# Side-chain preferences of a nanobody designed against a DprA winged helix domain

The starting design is a 119-residue nanobody (VHH) modelled against the helices and neighbouring strands and loops of a bacterial DprA winged helix domain-containing protein. All structures and outcomes here are computed rather than measured, and real binding may differ.

Target sequence: MLREFKIQKSKVKSESQKFANLSKDEMRIVRVLENESLQFDEIVRKLKIDSAKLGTILSFMEVKGLLKNSGGSYSLSN

Starting nanobody: QVQLVESGGGLVQAGGSLRLSCAASGSPISGSINGWYRQAPGKQRELVATILPDGGTLYADSVKGRFTISRDNAKNTVYLQMNSLKPEDTAVYYCRHFPSRGGRYRDYWGQGTQVTVSS

The two are predicted to dock like this:
């Protein structure tokens, strides 16, 4: 159990380092996409964020390779 | 119903230029999110450029300084000017439209236009 916790903690830390320099809104997006893909409008509703602002942030994250838009569905990149 | 028709693709030598067009119908492009994506054989579709509701633009690093996205609201058409083309730019190019009004509140995609850059 202790070794498994250390392995999982190290894995989470590595993913956190990948996202370490993200803005507050970027981190909110990462969190809602952790275990699912979402459509643009679903992200708007979950985060209650202005759609124009969200479009800017998602486009920037796509360019950085942090997420992908597959036919209207956003997911984190591997 | 919303339709997007890409045109302007073709074969061009490295260093050349092409201008892609995406004519939209059934939904205004004014104030919307519009973009160009590309997919090379064996690769995933990737963002190339986007134009935002306020007119701001973003580009993938691989095309920055060479490609320019724009839109003509009167013609309801989005453009991608591609300069200094490289063989690595060879792909099917798709336009994306996310409406601000007209049509459903979802992404719409064109059928794609092939761009082939020979060395």
């Amino acid at each position: 159990m202790l070794r498994e916790f250390k392995i999982q903690k190290s894995k989470v830390k590595s993913e956190s380092q990948k996202f370490a320099n993200l803005s507050k809104d970027e981190m909110r997006i990462v969190r809602v996409l952790e275990n699912e893909s979402l459509q643009f409008d679903e992200i708007v509703r979950k985060l209650k964020i202005d759609s124009a602002k969200l479009g800017t942030i998602l486009s920037f994250m796509e360019v950085k390779g942090l997420l992908k838009n597959s036919g209207g569905s956003y997911s984190l990149s591997n | 119903q919303v339709q997007l028709v890409e045109s302007g693709g073709g074969l061009v030598q490295a260093g050349g230029s092409l201008r892609l067009s995406c004519a939209a119908s059934g939904s205004p492009i004014s104030g919307s999110i519009n973009g160009w994506y590309r997919q090379a054989p064996g690769k995933q579709r990737e963002l190339v450029a986007t134009i935002l509701p306020d007119g701001g633009t973003l580009y993938a690093d691989s095309v920055k300084g060479r490609f320019t996205i724009s839109r003509d609201n009167a013609k309801n058409t989005v453009y991608l000017q591609m300069n200094s083309l490289k063989p690595e730019d060879t792909a099917v190019y798709y336009c994306r439209h996310f409406p601000s009004r007209g049509g459903r509140y979802r992404d719409y995609w064109g059928q794609g236009t092939q761009v082939t850059v020979s060395s």

Residues are numbered sequentially along each chain, not by an antibody scheme. In CDR1, binder I33 lies against target F40 and G55. In CDR2, P53 meets target A52, L52 meets T56, and L58 covers S59 and F60. In CDR3, R96 hydrogen-bonds to target Y74, while F98, Y105 and D107 rest on target F40, D41 and G72, respectively. The framework also takes part: Y37 hydrogen-bonds to target E62 and touches N69, L47 sits on target E62 and V63, and W109 reaches target G71.

Each variant is made from, and compared with, the best design so far, called the template.

## 1. Y105W

Replacing Y105 in CDR3 with tryptophan leaves predicted binding about the same, and the template is retained. The tyrosine lies against target D41, whereas the larger indole meets target F40, S51 and A52 and hydrogen-bonds to S51. Elsewhere, binder P53, D107 and W109 lose their contacts with target A52, G72 and G71, which may offset the new interactions.

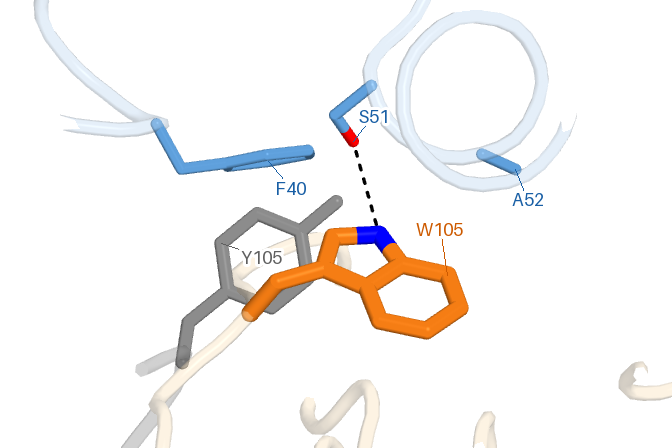
Y105W near target F40, S51 and A52, with the old binder laid onto the new pose, the old side chain in gray, the new one in orange and target residues in blue. Only one of the repeated predictions is pictured each time, with dashes for its possible hydrogen bonds; the description keeps to bonds found in a majority of the models.

## 2. T50N

The CDR2 mutation T50N is predicted to weaken binding and is set aside. Threonine only grazes target S59, yet with asparagine the nanobody cannot be placed reliably on the target. So slight a contact does not explain the loss, although the compact, branched threonine may help shape the binding face.

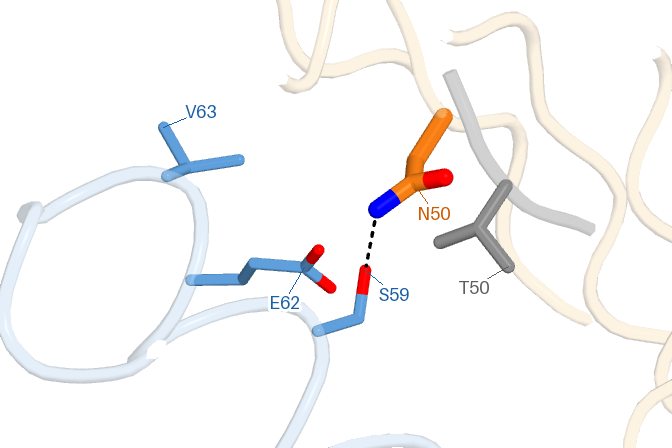
T50N with target S59, E62 and V63.

## 3. I33F

With I33F in CDR1, the nanobody is predicted to bind better, and this variant becomes the template. Isoleucine contacts target F40 and G55, while phenylalanine lies over G55 and T56. Glycine leaves an open patch on a helix, which a flat ring may cover well. Binder Q44 also gains contact with target K68, and binder Y105 with target F40, while binder P53 and W109 part from target A52 and G71.

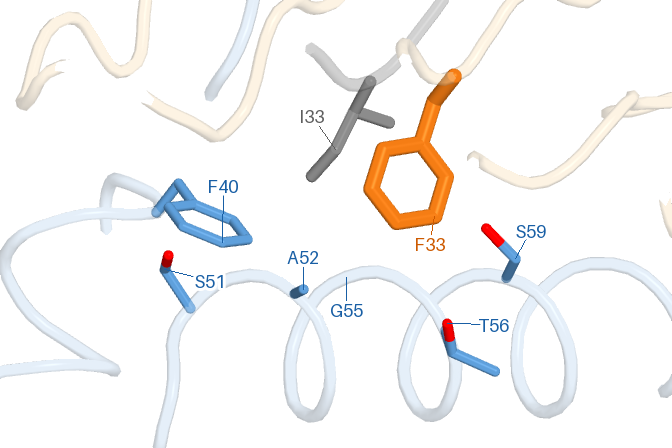
I33F among target F40, S51, A52, G55, T56 and S59.

## 4. S100F

S100F, in CDR3, brings a predicted gain and joins I33F in the template. The serine is linked to target S51 by a backbone hydrogen bond. Phenylalanine instead rests against target S51 and A52, with no contact changes elsewhere. Covering these small helical residues with a broad nonpolar ring appears to be worth more than the original bond.

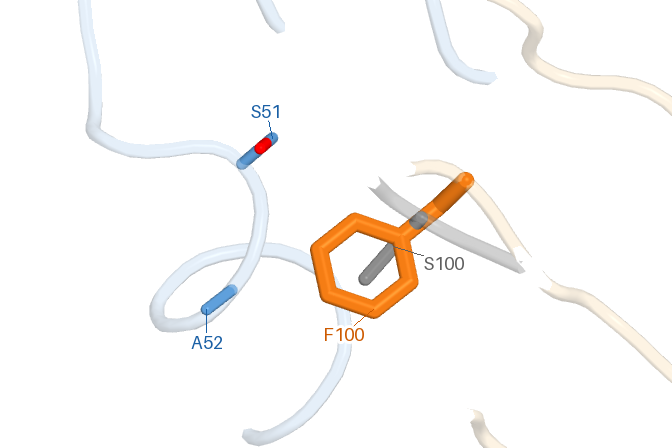
S100F beside target S51 and A52.

## 5. L52N

Changing L52 in CDR2 to asparagine causes a large predicted loss, so leucine stays. Leucine sits against target T56, which asparagine scarcely reaches, and the polar amide is probably a poorer partner for the threonine methyl group. Binder Q44 also loses its packing and hydrogen bond with target K68.

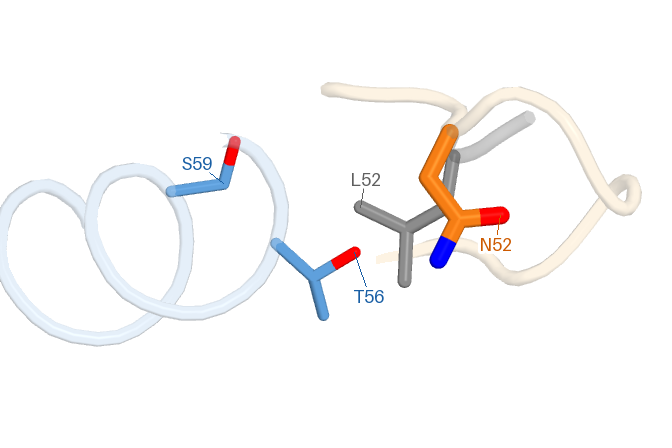
L52N with target T56 and S59.

## 6. F100Y

The CDR3 mutation F100Y makes no appreciable difference to predicted binding, and the template keeps phenylalanine. Both rings contact target S51 and A52. The added hydroxyl forms no new hydrogen bond to the target, suggesting that the ring supplies whatever this position contributes.

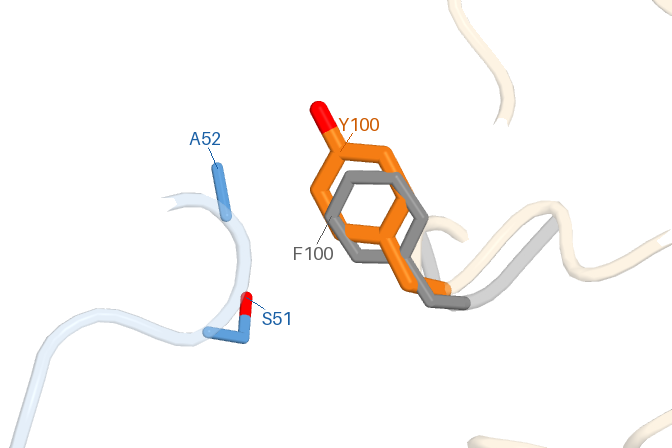
F100Y beside target S51 and A52.

## 7. L58Y

With tyrosine in place of L58 in CDR2, the variant is predicted to bind about as well as the template and is not carried forward. Tyrosine covers the same target residues as leucine, S59, F60 and V63, so this largely nonpolar patch seems to have room for a ring. Binder F33 gains contact with target A52, while binder Q44 no longer lies against target K68.

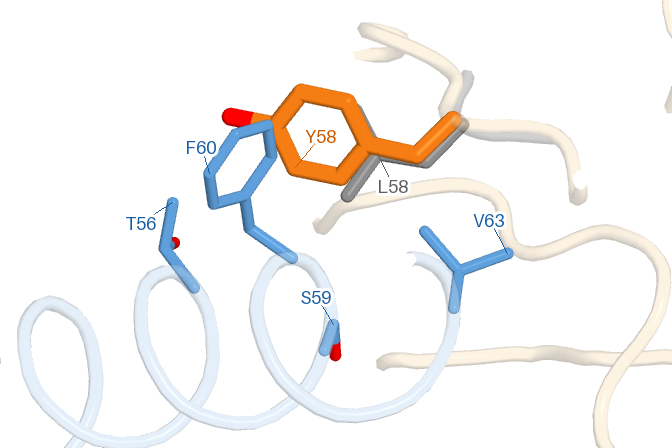
L58Y near target T56, S59, F60 and V63.

## 8. L58S

Serine at the same position, L58S, is predicted to bind far worse and is dropped. Where leucine spans target S59, F60 and V63, the serine variant has no dependable modelled arrangement from which to read contacts. A small polar side chain probably offers too little nonpolar surface to the target's phenylalanine and valine.

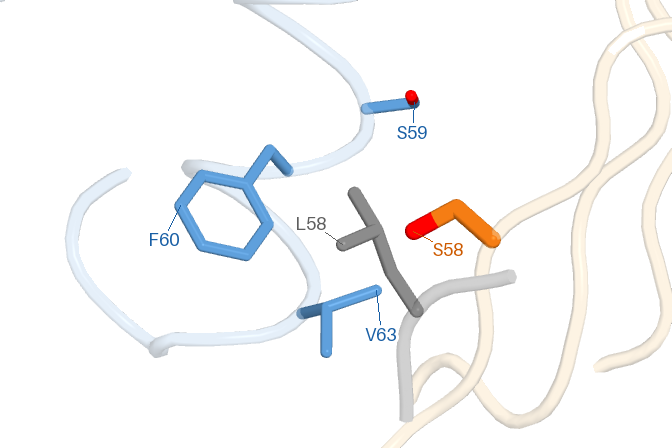
L58S with target S59, F60 and V63.

## 9. T50G

T50G removes a CDR2 side chain and is predicted to weaken binding sharply, leaving the template unchanged. The threonine makes only a glancing contact with target S59, but without it the position of the nanobody becomes uncertain. Glycine may leave a cavity or loosen the backbone leading into the CDR2 loop.

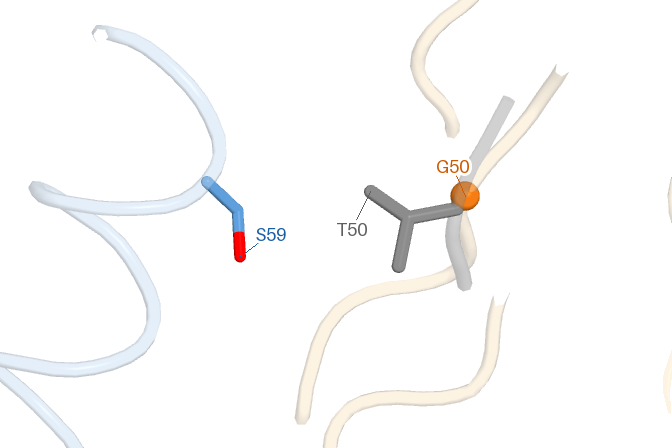
T50G next to target S59.

## 10. L52R

A large predicted loss follows from L52R in CDR2, and the mutation is not kept. Arginine lies against target T56 just as leucine does, and no other contacts change, so the contacts alone give no explanation. Taken with L52N, the result suggests that reaching T56 is not enough and that the site prefers a nonpolar side chain.

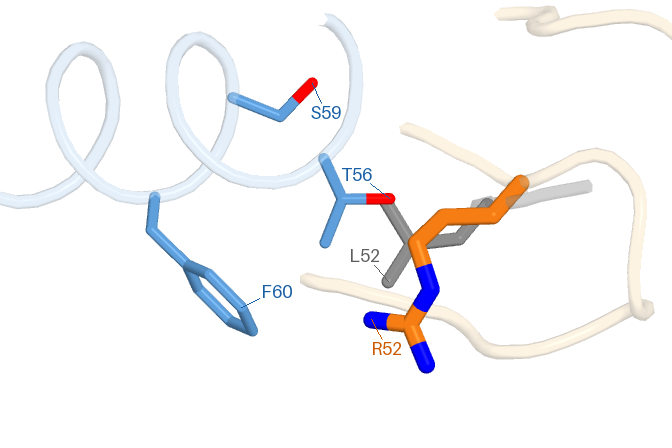
L52R near target T56, S59 and F60.

## 11. F98I

The CDR3 variant F98I is predicted to bind much worse, and phenylalanine remains. In the template, binder F98 meets target F40, pairing two aromatic residues. With isoleucine, the modelled complex is too uncertain to interpret. Hydrophobicity alone seems insufficient, perhaps because a shorter, branched side chain cannot reproduce the reach and flat face of the ring.

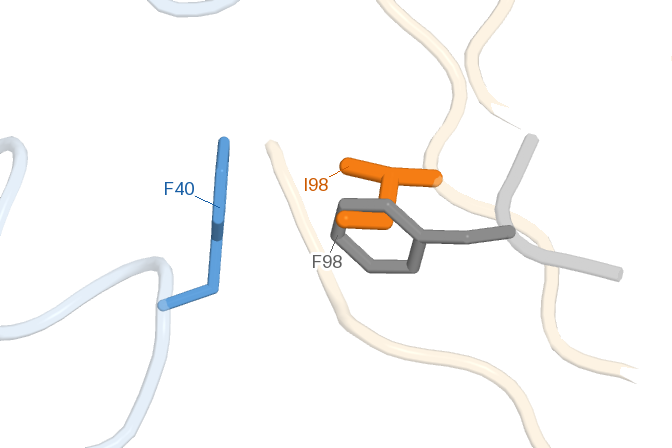
F98I beside target F40.

## 12. D107L

Exchanging D107 in CDR3 for leucine is predicted to weaken binding greatly, so the template stands. Both side chains only brush target N69 and G72. Binder R96 gains a salt bridge to target E62, but binder F100 leaves target S51 and A52, and binder Y105 leaves target D41. A hydrophobic residue may suit this polar edge poorly and alter how CDR3 sits.

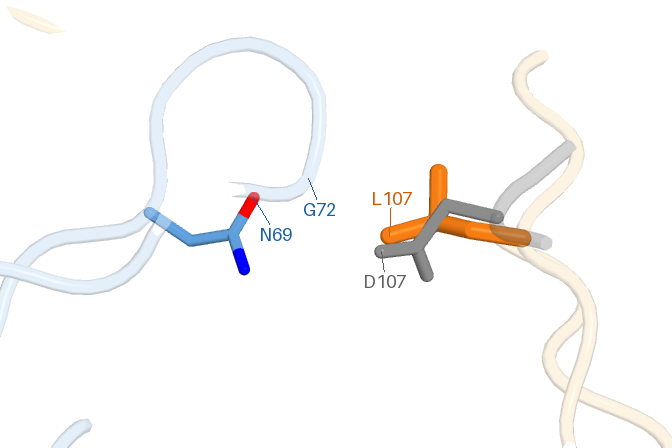
D107L with target N69 and G72.

## 13. T50L

T50L, in CDR2, gives a large predicted loss and is discarded. Leucine makes fuller contact with target S59 than threonine does, while binder Q44 loses its hydrogen bond and packing with target K68. More contact at this position is therefore no guarantee of improvement. Since asparagine, glycine and leucine all fare worse, the site may depend on threonine's particular size and shape.

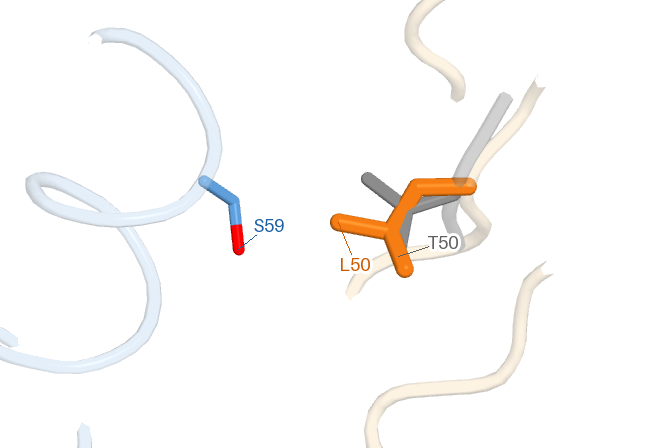
T50L next to target S59.

## 14. L58V

Predicted binding is essentially unchanged by L58V in CDR2, and the template retains leucine. The shorter valine gives up target S59 but still reaches F60 and V63. Binder L47 picks up target S59, binder F33 gains target A52, and binder Q44 loses its hydrogen bond to target K68. Leucine, tyrosine and valine can all supply nonpolar surface, which plausibly separates them from serine.

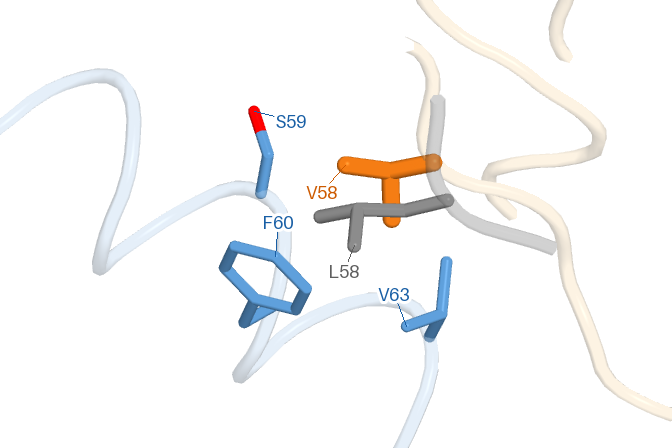
L58V with target S59, F60 and V63.

## 15. F98Y

F98Y adds a hydroxyl in CDR3, and the variant is predicted to bind far worse. It is not adopted. The ring still meets target F40, but binder F100 loses target S51 and A52, and binder Y105 loses target D41. The hydroxyl may be hard to accommodate without disturbing the loop. Together with F98I, this points to a site fitted to an unsubstituted ring.

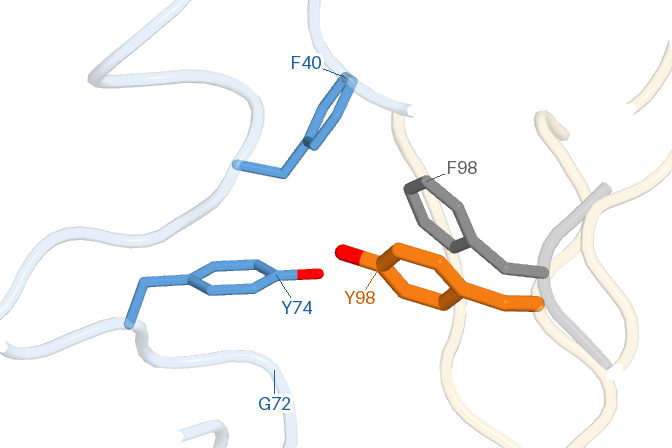
F98Y among target F40, G72 and Y74.

## 16. Y105S

Y105S, in CDR3, yields neither a clear predicted gain nor a loss, and tyrosine stays. The tyrosine lies against target F40, D41 and S51, whereas serine forms side-chain and backbone hydrogen bonds with target D41. These polar bonds may compensate for the lost packing. As with Y105W, the position appears able to engage the target in more than one way.

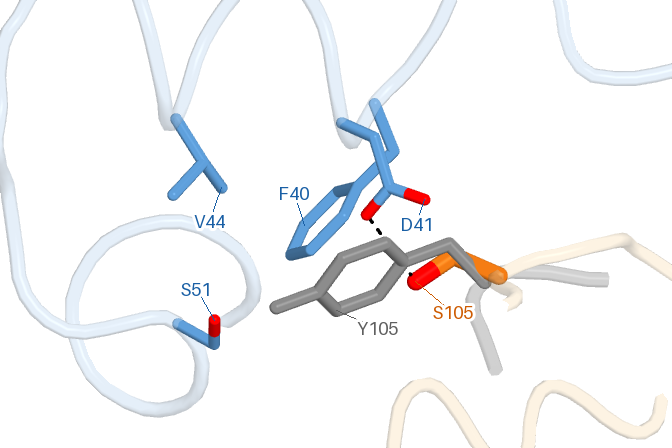
Y105S near target F40, D41, V44 and S51.

## 17. D107N

The CDR3 mutation D107N is predicted to strengthen binding and enters the template. The residue stays at the fringe, with its light contacts moving from target N69 and G72 to G71 and G72. Elsewhere, binder Y37 gains packing and a hydrogen bond with target N69, and binder R104 forms a salt bridge with target D41. Binder Q44 loses its hydrogen bond to target K68, and binder F100 leaves target S51 and A52.

D107L also removes the charge and displaces F100, so neither change alone accounts for the opposite outcomes. Asparagine preserves the shape and polarity of aspartate, which may allow the new polar interactions to form.

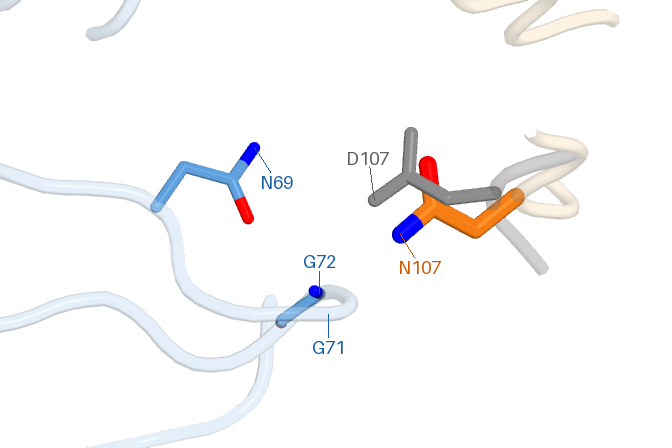
D107N with target N69, G71 and G72.

## The final design

The best design overall carries I33F, S100F and D107N. It is predicted to bind far better than the starting nanobody, and its interface is modelled with confidence.

Final nanobody: QVQLVESGGGLVQAGGSLRLSCAASGSPISGSFNGWYRQAPGKQRELVATILPDGGTLYADSVKGRFTISRDNAKNTVYLQMNSLKPEDTAVYYCRHFPFRGGRYRNYWGQGTQVTVSS

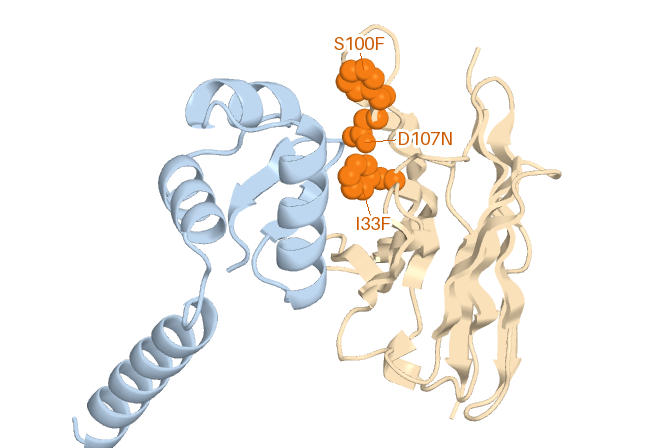
The whole final complex, with the target in pale blue, the binder in pale orange and the side chains that differ from the start as orange spheres.

## What this target wants from a binder

The predictions favor aromatic and nonpolar cover for the target's helices. Binder F33 lies over target G55 and T56, binder F98 meets target F40, and binder L47 and L58 share the surface around target S59 and V63, with L58 also reaching F60. Position 58 accepts leucine, valine or tyrosine. Phenylalanine and tyrosine do about equally well at binder position 100, although F100 no longer rests on the target in the final model.

Around this core, the favored design makes polar contacts: binder Y37 with target E62 and N69, binder R96 with target Y74, and binder R104 with target D41. These binder residues, like L47, are never varied, so their importance is inferred from the structure alone. A neutral amide is preferred at binder position 107, while position 105 tolerates both large rings and serine.

The predictions disfavor serine at binder position 58, asparagine or arginine at 52, leucine at 107, and even modest changes to F98. They also favor keeping T50 and L52, although neither is among the main contacts of the final interface.